Q: The target is the DUF995 domain-containing protein from Paracoccaceae, and the binder is a 67-residue minibinder.
Target sequence: MTMRKALLAALLALPLPALAEGGKPLTAEEFDTLTRGKVMDTWSFGSIYGVEKFLPGGRSIWEDERGCMYGTWEQVGEMICFTYEDDPSTPDCWTYFDTGDGGLSAQFNGDPSVEPIYLKPSNHAMTCNEYLGA
Starting binder: NNNLPYSSFSKNLAKPVEPVLDDIESGEFKGLVTEKEIKKVRKIYDFLKSGGKVRDLPRLLYKLSKE

This is the structural model for those sequences.
């Protein structure tokens, strides 16, 4: 499969034999333990597209090329759902897996065919204020 | 803050998508992709090229995969 064909398949969420090798989904407690107090680089398509800081109490701060966004997460079934201030009625839900190297992988809506994201501990200081914008 | 690793993510991802679209238009993928699938790739490209909110990219991919 050429590099262009592989990218096309990833964009279209086509099933590939090497996909869907996730372990047991993390519980909210496990996810919180692995993420709270950390800033995690978030990778998609092999590049960092944003960073997220996880605060106690299911709070998070997302920072990308457009700036900061404050949100919260909660467990819904086997998924962990994030809601952010700019779209408070539309949660984004993920199934998380421990990659065993200090990082995590995530499947949007638990769908292994959609390009996954990866969370890795960050060496970057976040510029966003930890307090919610008031 | 142009020195952060996520600066210009949407533009940098749009670049490798361009030759995929060119291949589609030239007929390289004839018989491998439907017109519906071509429209999905164009929507993704337009999202990235216009500087779409990158946090929404997974949702866009998921939504399109269900069409």
């Amino acid at each position: 499969m050429t590099m262009r064909k592989a990218l096309l398949a990833a964009l279209l969420a086509l099933p590939l034999p090497a996909l869907a090798e996730g372990g047991k989904p993390l519980t909210a407690e496990e996810f919180d333990t692995l993420t709270r107090g950390k800033v995690m680089d978030t990778w998609s398509f092999g590049s960092i597209y944003g960073v997220e800081k996880f605060l106690p109490g299911g709070r998070s701060i997302w920072e990308d090329e457009r700036g900061c966004m404050y949100g919260t997460w909660e467990q819904v079934g086997e998924m962990i759902c994030f809601t952010y201030e700019d779209d408070p009625s539309t949660p984004d839900c993920w199934t998380y897996f421990d990659t065993g190297d200090g990082g995590l992988s995530a499947q949007f809506n638990g769908d292994p065919s959609v390009e996954p994201i990866y969370l890795k501990p960050s060496n970057h200081a976040m510029t966003c204020n930890e307090y919610l914008g008031a | 803050n142009n020195n952060l690793p996520y600066s210009s993510f949407s533009k940098n991802l749009a670049k490798p998508v361009e030759p995929v679209l060119d291949d589609i238009e030239s007929g390289e993928f004839k018989g491998l992709v439907t017109e519906k699938e071509i429209k999905k790739v164009r929507k993704i490209y337009d999202f990235l090229k216009s500087g779409g909110k990158v946090r929404d990219l997974p949702r866009l991919l998921y939504k399109l995969s269900k069409e």
Structures and binding outcomes alike are computed here; none has been measured. The first candidate makes four swaps in the binder: Y to F at position 6, F to L at position 29, R to S at position 55 and Y to E at position 62. In the starting design, the reference for now, loop residue Y6 lies against the target's I48, Y49, G50, V51, E63 and D64 and hydrogen-bonds to E63. F29, also in a loop, covers K5 and L8. On helix 3, R55 sits on W62 and Y84 and forms a salt bridge with D86, while Y62 lies against F108, N109, D111 and V114. Is this candidate predicted to strengthen or weaken binding?

A: Predicted to weaken it, by a large margin, so the reference stands. The model finds no placement it trusts, so the new contacts can't be read. One likely factor is R55: serine has no charge to pair with D86.

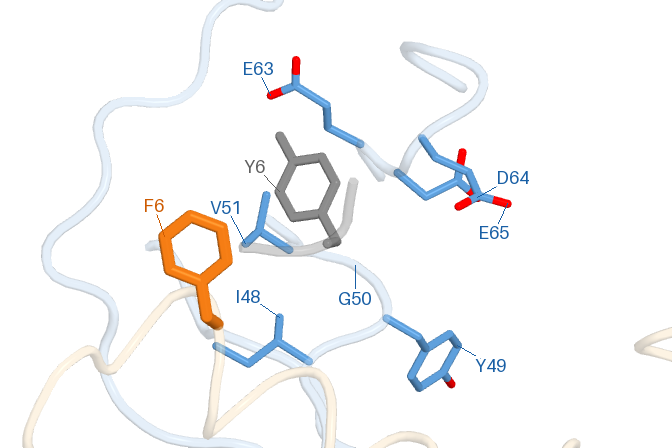
Y6F laid onto the earlier design's pose, near target residues I48, Y49, G50, V51, E63, D64 and E65; the old side chain is gray, the new one orange and the target blue. Dashes in these pictures mark polar contacts in a single prediction; only those that persist from model to model count as bonds in the text.

Q: Next, F to M at position 9, F to Y at 29, E to K at 37 and K to R at 66. On helix 1, F9 nestles against the target's S47, I48 and Y49, and its backbone hydrogen-bonds to E65. F29 covers K5 and L8, E37 on helix 2 leans on L12, and K66 on helix 3 has a salt bridge with D111. Does the binder hold on any differently?

A: Yes, it is predicted to lose hold, and the reference is kept. M9 keeps I48, Y49 and the backbone bond but leaves S47. Y29 keeps only L8, while K37 and R66 keep their partners. Elsewhere, the binder's Y6 loses its hydrogen bond to E63, which may be part of the cost.

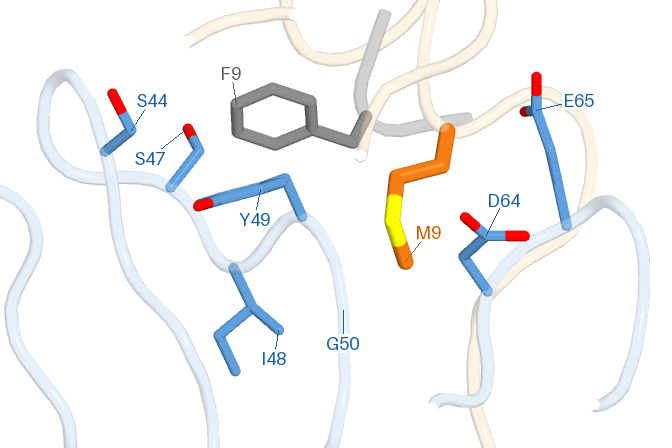
F9M beside target residues S44, S47, I48, Y49, G50, D64 and E65.

Q: Now P to N at position 5, E to W at 37, R to I at 55 and Y to M at 62. Loop residue P5 rests on the target's I48 and H124, and E37 on L12. R55 has W62, Y84 and its salt bridge with D86; Y62 has F108, N109, D111 and V114. Is predicted binding diminished?

A: Yes, severely diminished, and the reference is unchanged. Again the modelled pose is too uncertain to show what the new residues touch. Isoleucine, like serine before it, cannot pair with D86, a plausible contributor among four simultaneous swaps.

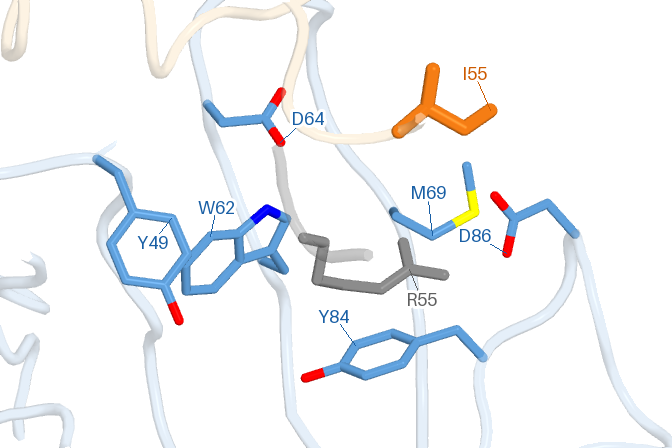
R55I laid onto the earlier design's pose, near target residues Y49, W62, D64, M69, Y84 and D86.

Q: This candidate has L to K at position 4, Y to L at 6, S to D at 7 and E to R at 37. L4 has no lasting contact with the target, and S7, at the start of helix 1, only grazes E65. Y6 has its broad patch from I48 to V51, plus E63 and D64, and E37 leans on L12. Would this strengthen or weaken binding?

A: It is predicted to weaken it, so nothing carries forward. L6 reaches only G50, V51 and D64, and the bond to E63 is gone. K4 and D7 change little in contact, and R37 adds a hydrogen bond to the backbone of L12. Leucine lacks tyrosine's ring and hydroxyl, which probably hurts at position 6.

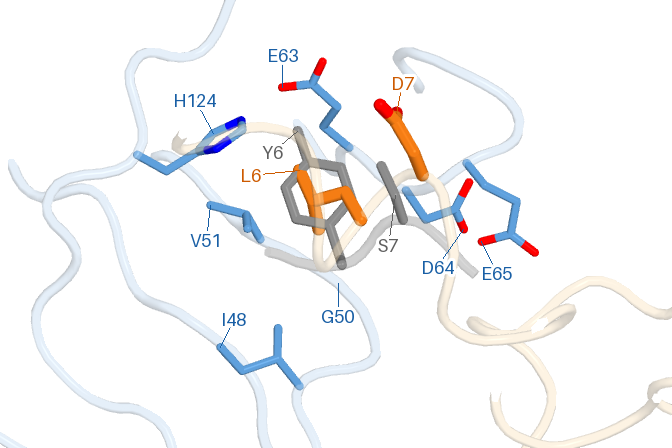
Y6L and S7D near target residues I48, G50, V51, E63, D64, E65 and H124.

Q: Two swaps now: L to E at position 32 and R to K at 59. L32 is a loop residue without a steady partner. R59, on helix 3, has salt bridges with the target's D87 and D92, hydrogen-bonds to the backbone of T90, and lies along T90 and F108. Does the binder hold on any differently?

A: Yes, it is predicted to hold on better, and this candidate becomes the reference. K59 keeps D92 and F108 but gives up D87 and T90, so position 59 alone offers no obvious reason for the gain. E32 comes lightly against K5, and that pairing of opposite charges may help, though the two swaps are not separated.

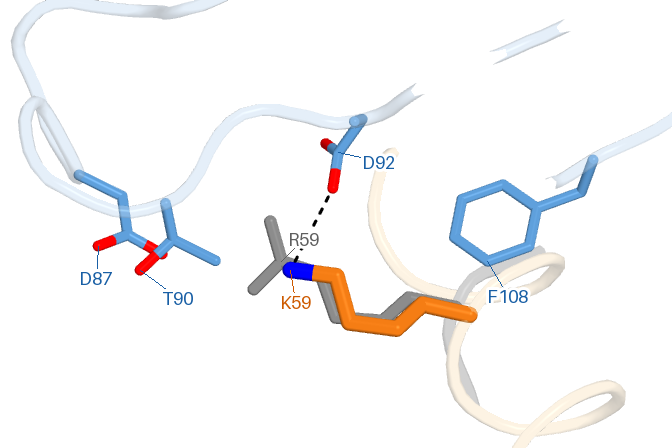
R59K near target residues D87, T90, D92 and F108.

Q: With E32 and K59 in place, the next candidate has V to I at position 20, I to V at 44, R to P at 55 and L to F at 57. V20 on helix 1 fills in against the target's R4, L7 and L8; I44 on helix 2 meets L11; L57 on helix 3 meets F45. R55 keeps W62, Y84 and D86. Is predicted binding diminished?

A: Yes, greatly diminished, and the reference stays. I20 and F57 keep their contacts, V44 only brushes L11, and P55 retains W62 but not Y84 or the salt bridge. The backbones of F9 and S10 also lose their bonds to E65. The missing charge at 55 is a likely part of the loss.

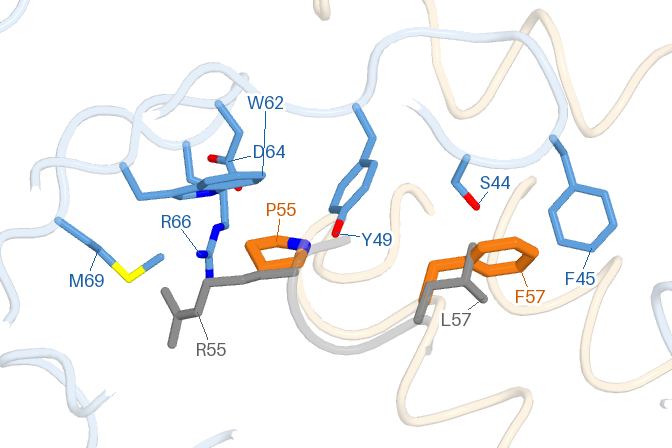
R55P and L57F near target residues S44, F45, Y49, W62, D64, R66 and M69.

Q: Take Y to F at position 6 with G to P at 52. Y6 has its usual patch and the hydrogen bond to E63; G52, in the loop before helix 3, just grazes the target's E65 and R66. Stronger or weaker?

A: Predicted weaker, so the reference holds. F6 keeps every packing contact and adds E65, but without the hydroxyl it has no bond to E63, which may matter here. P52 sits more firmly on E65 and R66 and gains a backbone hydrogen bond to R66, while neighbors K53 and V54 lose contacts with R66 and E65.

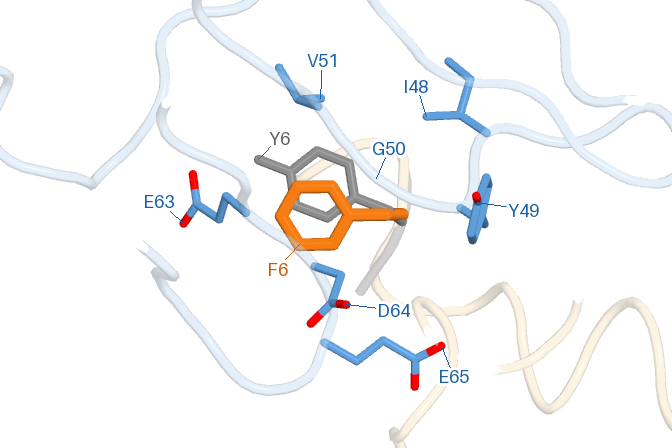
Y6F near target residues I48, Y49, G50, V51, E63, D64 and E65.

Q: Next, F to R at position 9 and S to Y at 65. F9 now lies against the target's S44, S47, I48 and Y49, with its backbone bond to E65. S65, late in helix 3, makes only light contact with L12, A13, D111 and V114. Does the binder hold on any differently?

A: Yes, it is predicted to lose hold badly, and the reference remains. R9 abandons all of F9's contacts and bonds to H124 instead, while P5 loses both I48 and H124. Y65 does settle on A13 and V114. A charged side chain probably suits F9's largely nonpolar site poorly.

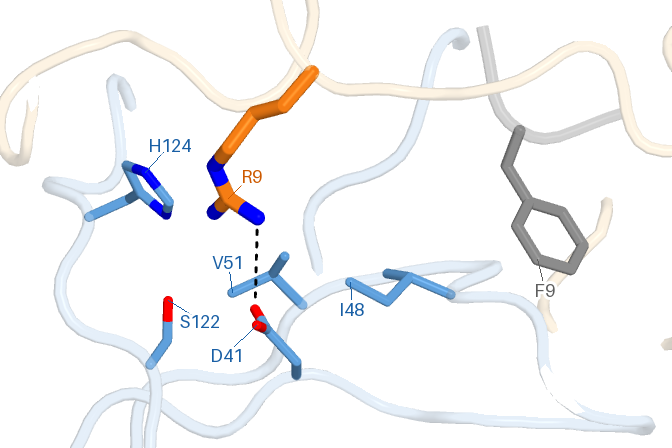
F9R, with the old binder laid onto the new pose, near target residues D41, I48, V51, S122 and H124.

Q: Four swaps: L to S at position 4, P to Q at 16, P to A at 19 and K to R at 59. In the current reference L4 touches the target's T127. On helix 1, P16 rests on L7 and P19 on R4. K59 has its salt bridge with D92 and lies against F108. Is predicted binding diminished?

A: No; it is enhanced, and this candidate becomes the reference, with E32 retained. R59 regains D87 and T90 alongside D92 and F108, and arginine's larger charged group may help explain the gain. S4 has no steady contact, Q16 only brushes L7, and A19 still meets R4. Y6 and F29 also gain contacts, but no single swap can be credited.

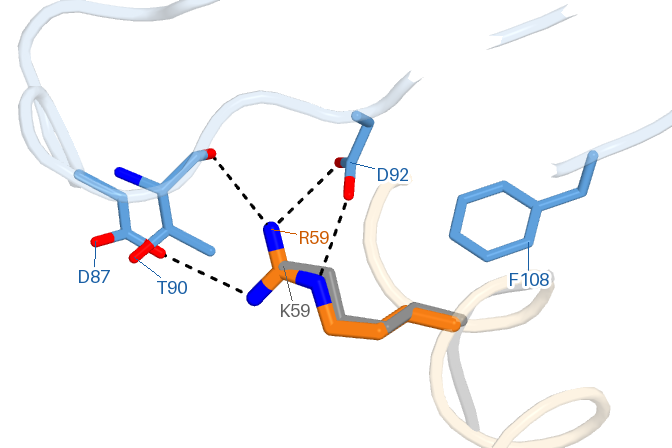
K59R near target residues D87, T90, D92 and F108.

Q: From there, S to R at position 8, V to F at 54, R to K at 59 and Y to K at 62. S8 grazes the target's E65, and V54, opening helix 3, sits on Y49 and D64. R59 has D87, T90, D92 and F108; Y62 has F108, N109, D111 and V114. Stronger or weaker?

A: Predicted much weaker, so the reference stands. The modelled pose is not reliable enough to list new contacts. Replacing Y62 removes an aromatic ring next to F108, a plausible part of the loss.

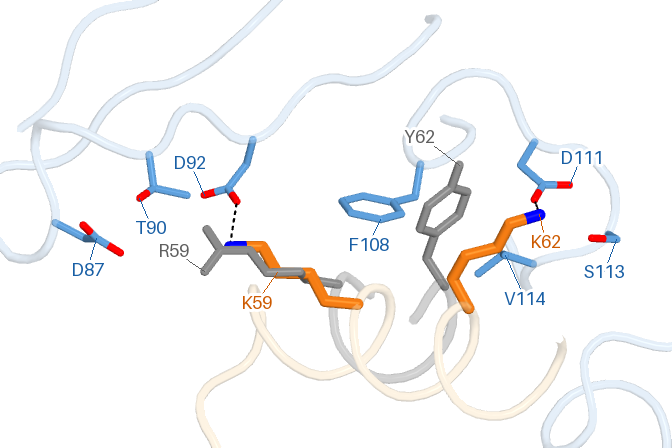
R59K and Y62K near target residues D87, T90, D92, F108, D111, S113 and V114.

Q: What about N to Q at position 1, S to G at 8, A to E at 19 and V to A at 54? N1 grazes the target's T127 and S8 grazes E65; A19 rests on R4, and V54 on Y49 and D64. Does the binder hold on any differently?

A: Not really; predicted binding is about the same, and the reference is kept. E19 adds a salt bridge with R4, and G8 a backbone bond to E65. Against that, S10 loses its bonds to E65, A54 keeps only Y49, and Q1 touches nothing steadily. The gains and losses may roughly cancel.

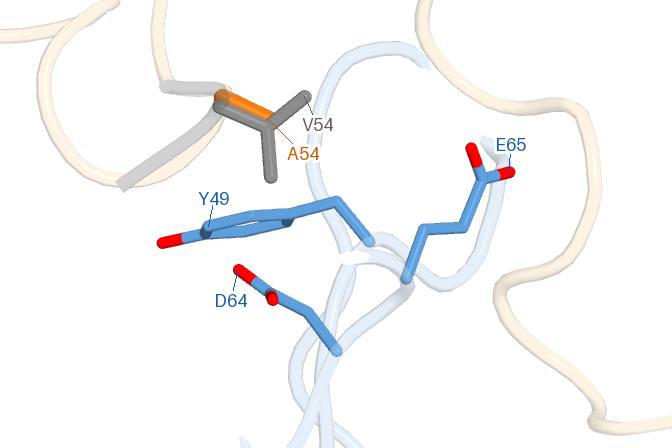
V54A near target residues Y49, D64 and E65.

Q: Now L to F at position 13 and E to S at 37. L13, on helix 1, meets the target's F45, and E37 meets L12. Is predicted binding diminished?

A: No, it is essentially undiminished, but not improved either, so the reference stays. F13 reaches L7 and L11 as well as F45, and S37 still touches L12. The larger nonpolar side chain gains contact, perhaps offset by small losses at Y6, F9 and R59.

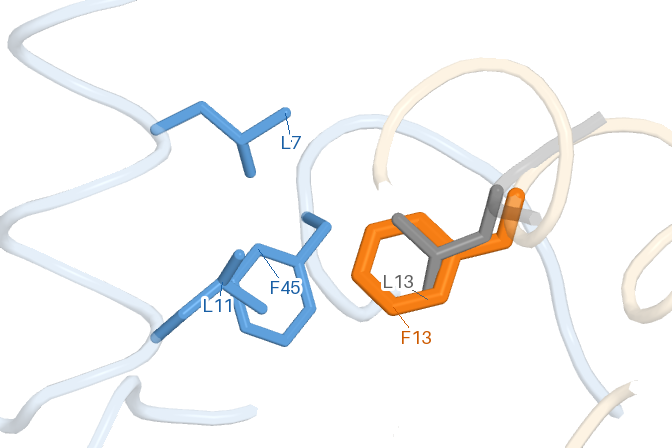
L13F near target residues L7, L11 and F45.

Q: A to E at position 19, E to D at 25, E to D at 37 and V to P at 54. A19 rests on the target's R4, E25 has no steady contact, E37 touches L12, and V54 sits on Y49 and D64. Stronger or weaker?

A: Neither; predicted binding stays about the same, and the reference is unchanged. E19 again forms a salt bridge with R4, D37 keeps L12, and P54 trades Y49 for E65 and R66 while keeping D64. The binder's D23 already pairs with R4, so a second acid there may add little.

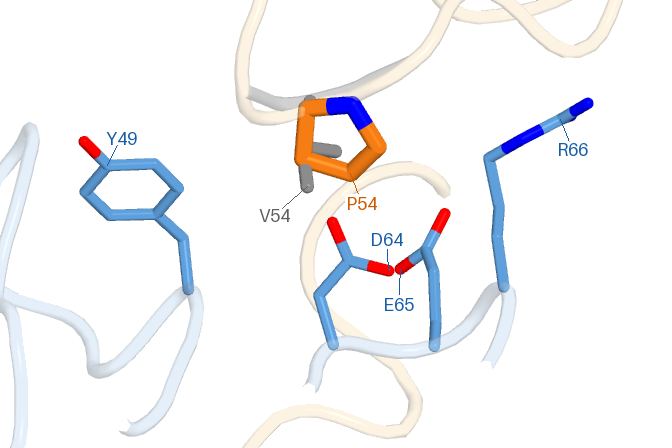
V54P near target residues Y49, D64, E65 and R66.

Q: F to Y at position 9, E to D at 28, E to Q at 32 and L to N at 61. F9 has the target's S44, S47 and Y49 plus its backbone bond to E65. E28 grazes M1, E32 now forms a full salt bridge with K5, and L61 on helix 3 lies on F45 and V114. Does the binder hold on any differently?

A: Yes, it is predicted to lose hold, so the reference remains. Y9 touches I48 and Y49 but loses the serines and the backbone bond. D28 and Q32 have no steady contact, and N61 keeps only F45. Neutral glutamine cannot form the salt bridge with K5, one probable cost among several.

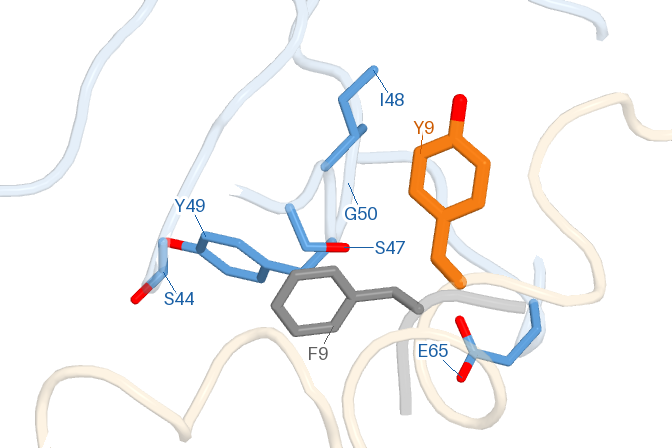
F9Y near target residues S44, S47, I48, Y49, G50 and E65.

Q: P to N at position 5, S to Y at 10, Q to V at 16 and Y to L at 62. P5 rests on the target's I48 and H124. S10, on helix 1, hydrogen-bonds to E65 through both backbone and side chain. Q16 brushes L7, and Y62 has its four contacts. Is predicted binding diminished?

A: Yes, greatly, and the reference stays. N5 only skims I48 and H124, Y10 has no steady contact, V16 settles on L7, and L62 still meets all four of Y62's partners. F9's backbone bond to E65 and R59's salt bridge with D87 also go. Polar asparagine may suit the P5 site less well, but the swaps cannot be separated.

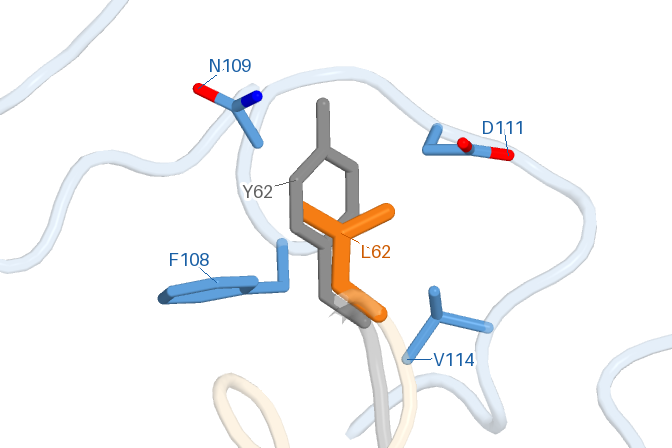
Y62L near target residues F108, N109, D111 and V114.

Q: D to S at position 23 and L to I at 57. D23, on helix 1, forms a salt bridge with the target's R4, and L57 rests on F45. Stronger or weaker?

A: Neither; predicted binding is about the same, and the reference is kept. S23 still hydrogen-bonds to R4, which may partly make up for the lost charge pair. I57 only skims F45, and the backbones of F9 and S10 lose their bonds to E65, so the contacts don't fully explain so even a result.

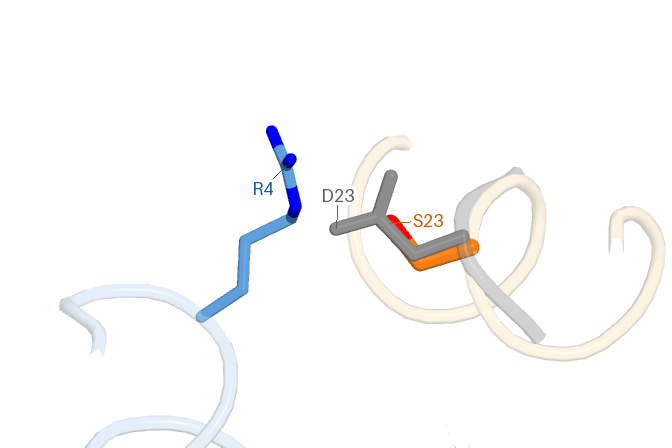
D23S near target residue R4.

Q: A to G at position 19 and I to V at 38. A19 rests on the target's R4; I38, on helix 2, has no steady contact. Does the binder hold on any differently?

A: Not really; the prediction is about the same, and the reference stands. G19 meets R4 through a backbone hydrogen bond instead, and V38 remains without a partner. Alanine's side chain is small, so losing it probably costs little.

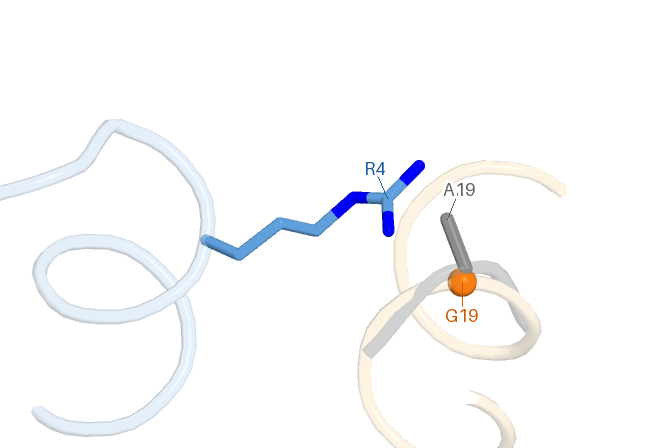
A19G near target residue R4.

Q: P to V at position 5 and R to F at 55. P5 has the target's I48 and H124; R55 has W62, Y84 and the salt bridge with D86. Is predicted binding diminished?

A: Yes, diminished, so the reference stays. V5 keeps both contacts, and F55 even adds M69 to W62 and Y84, but the salt bridge is gone. The extra packing apparently does not repay the lost charge. The backbone bonds from F9 and S10 to E65 disappear too.

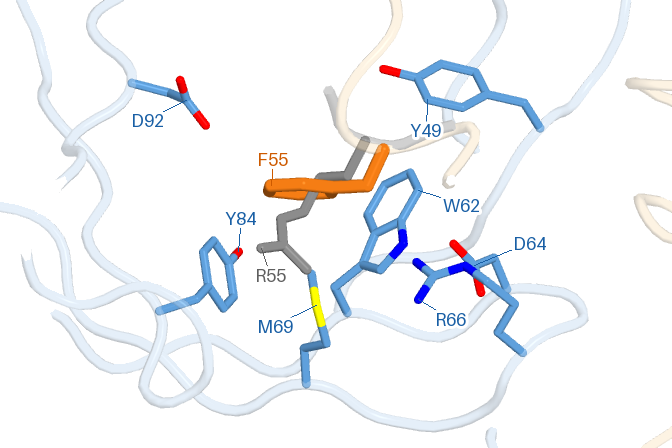
R55F near target residues Y49, W62, D64, R66, M69, Y84 and D92.

Q: L to I at position 13, V to A at 17, E to K at 32 and Y to Q at 62. L13 meets the target's F45, V17 on helix 1 meets L11, E32 pairs with K5, and Y62 has F108, N109, D111 and V114. Stronger or weaker?

A: Predicted weaker, and the reference is kept. I13 and A17 make only light contact. Q62 keeps F108 and V114 and hydrogen-bonds to N109 and D111, yet that does not rescue the candidate. K32 now sits near K5, and the two positive charges probably repel.

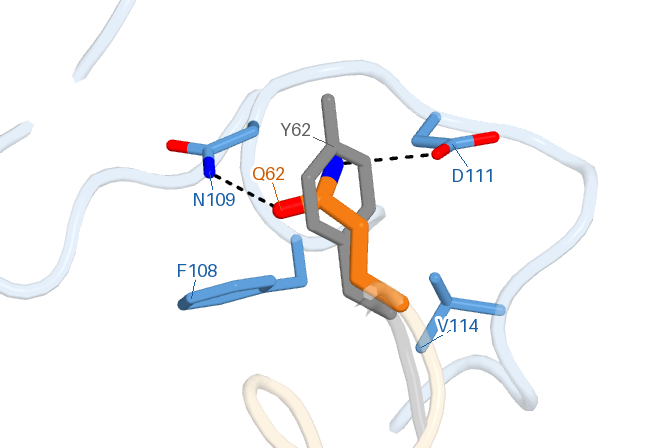
Y62Q near target residues F108, N109, D111 and V114.

Q: Which design is the overall best, and how does it differ from the start?

A: It is the reference set by the candidate with S4, Q16, A19 and R59. Compared with the start it has four changes: L to S at 4, P to Q at 16, P to A at 19 and L to E at 32. Position 59 is back to its original arginine. The design is predicted to bind far better than the start, in a confidently modelled pose.
Final binder: NNNSPYSSFSKNLAKQVEAVLDDIESGEFKGEVTEKEIKKVRKIYDFLKSGGKVRDLPRLLYKLSKE

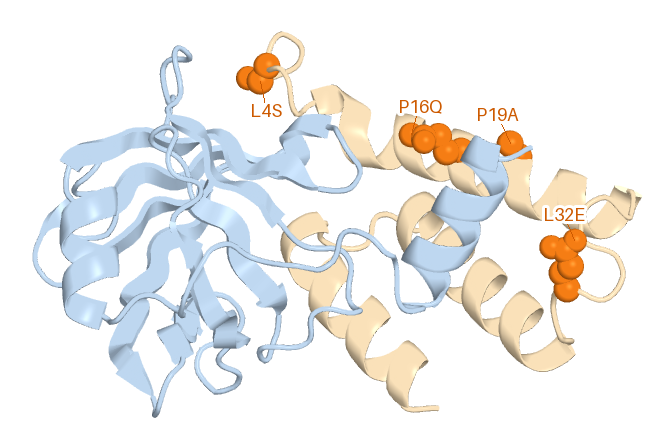
The whole final complex, with the target in pale blue, the binder in pale orange and the side chains that differ from the start as orange spheres.

Q: What does this target want from a binder?

A: The predictions favor arginine at 55, to pair with D86 while covering W62 and Y84: serine, isoleucine, proline and phenylalanine all appear only in weaker candidates. They favor tyrosine at 6, where both ring and hydroxyl seem useful, and at 62, where none of five replacements appears in a candidate that holds level. Position 9 favors phenylalanine; methionine, tyrosine and especially arginine come with losses. Proline at 5 also looks worth keeping. These swaps always came with others, so each lesson is a tendency rather than an isolated effect.

An acid at 32 suits K5, while glutamine and lysine there accompany weaker predictions. At 59 a positive charge faces D87 and D92; arginine makes more contacts, though lysine also appeared in one improved candidate. The binder's nonpolar residues on helices 1 and 2 suit the target's L7, L8, L11 and L12.

Some positions are forgiving. Alanine, glutamate and glycine at 19 are predicted to be about equal, as are valine, alanine and proline at 54, and serine can stand in for D23. What to avoid is giving up the charge at 55, placing a positive charge beside K5, or putting a charged side chain in F9's place. Added contacts alone are no guarantee of stronger predicted binding.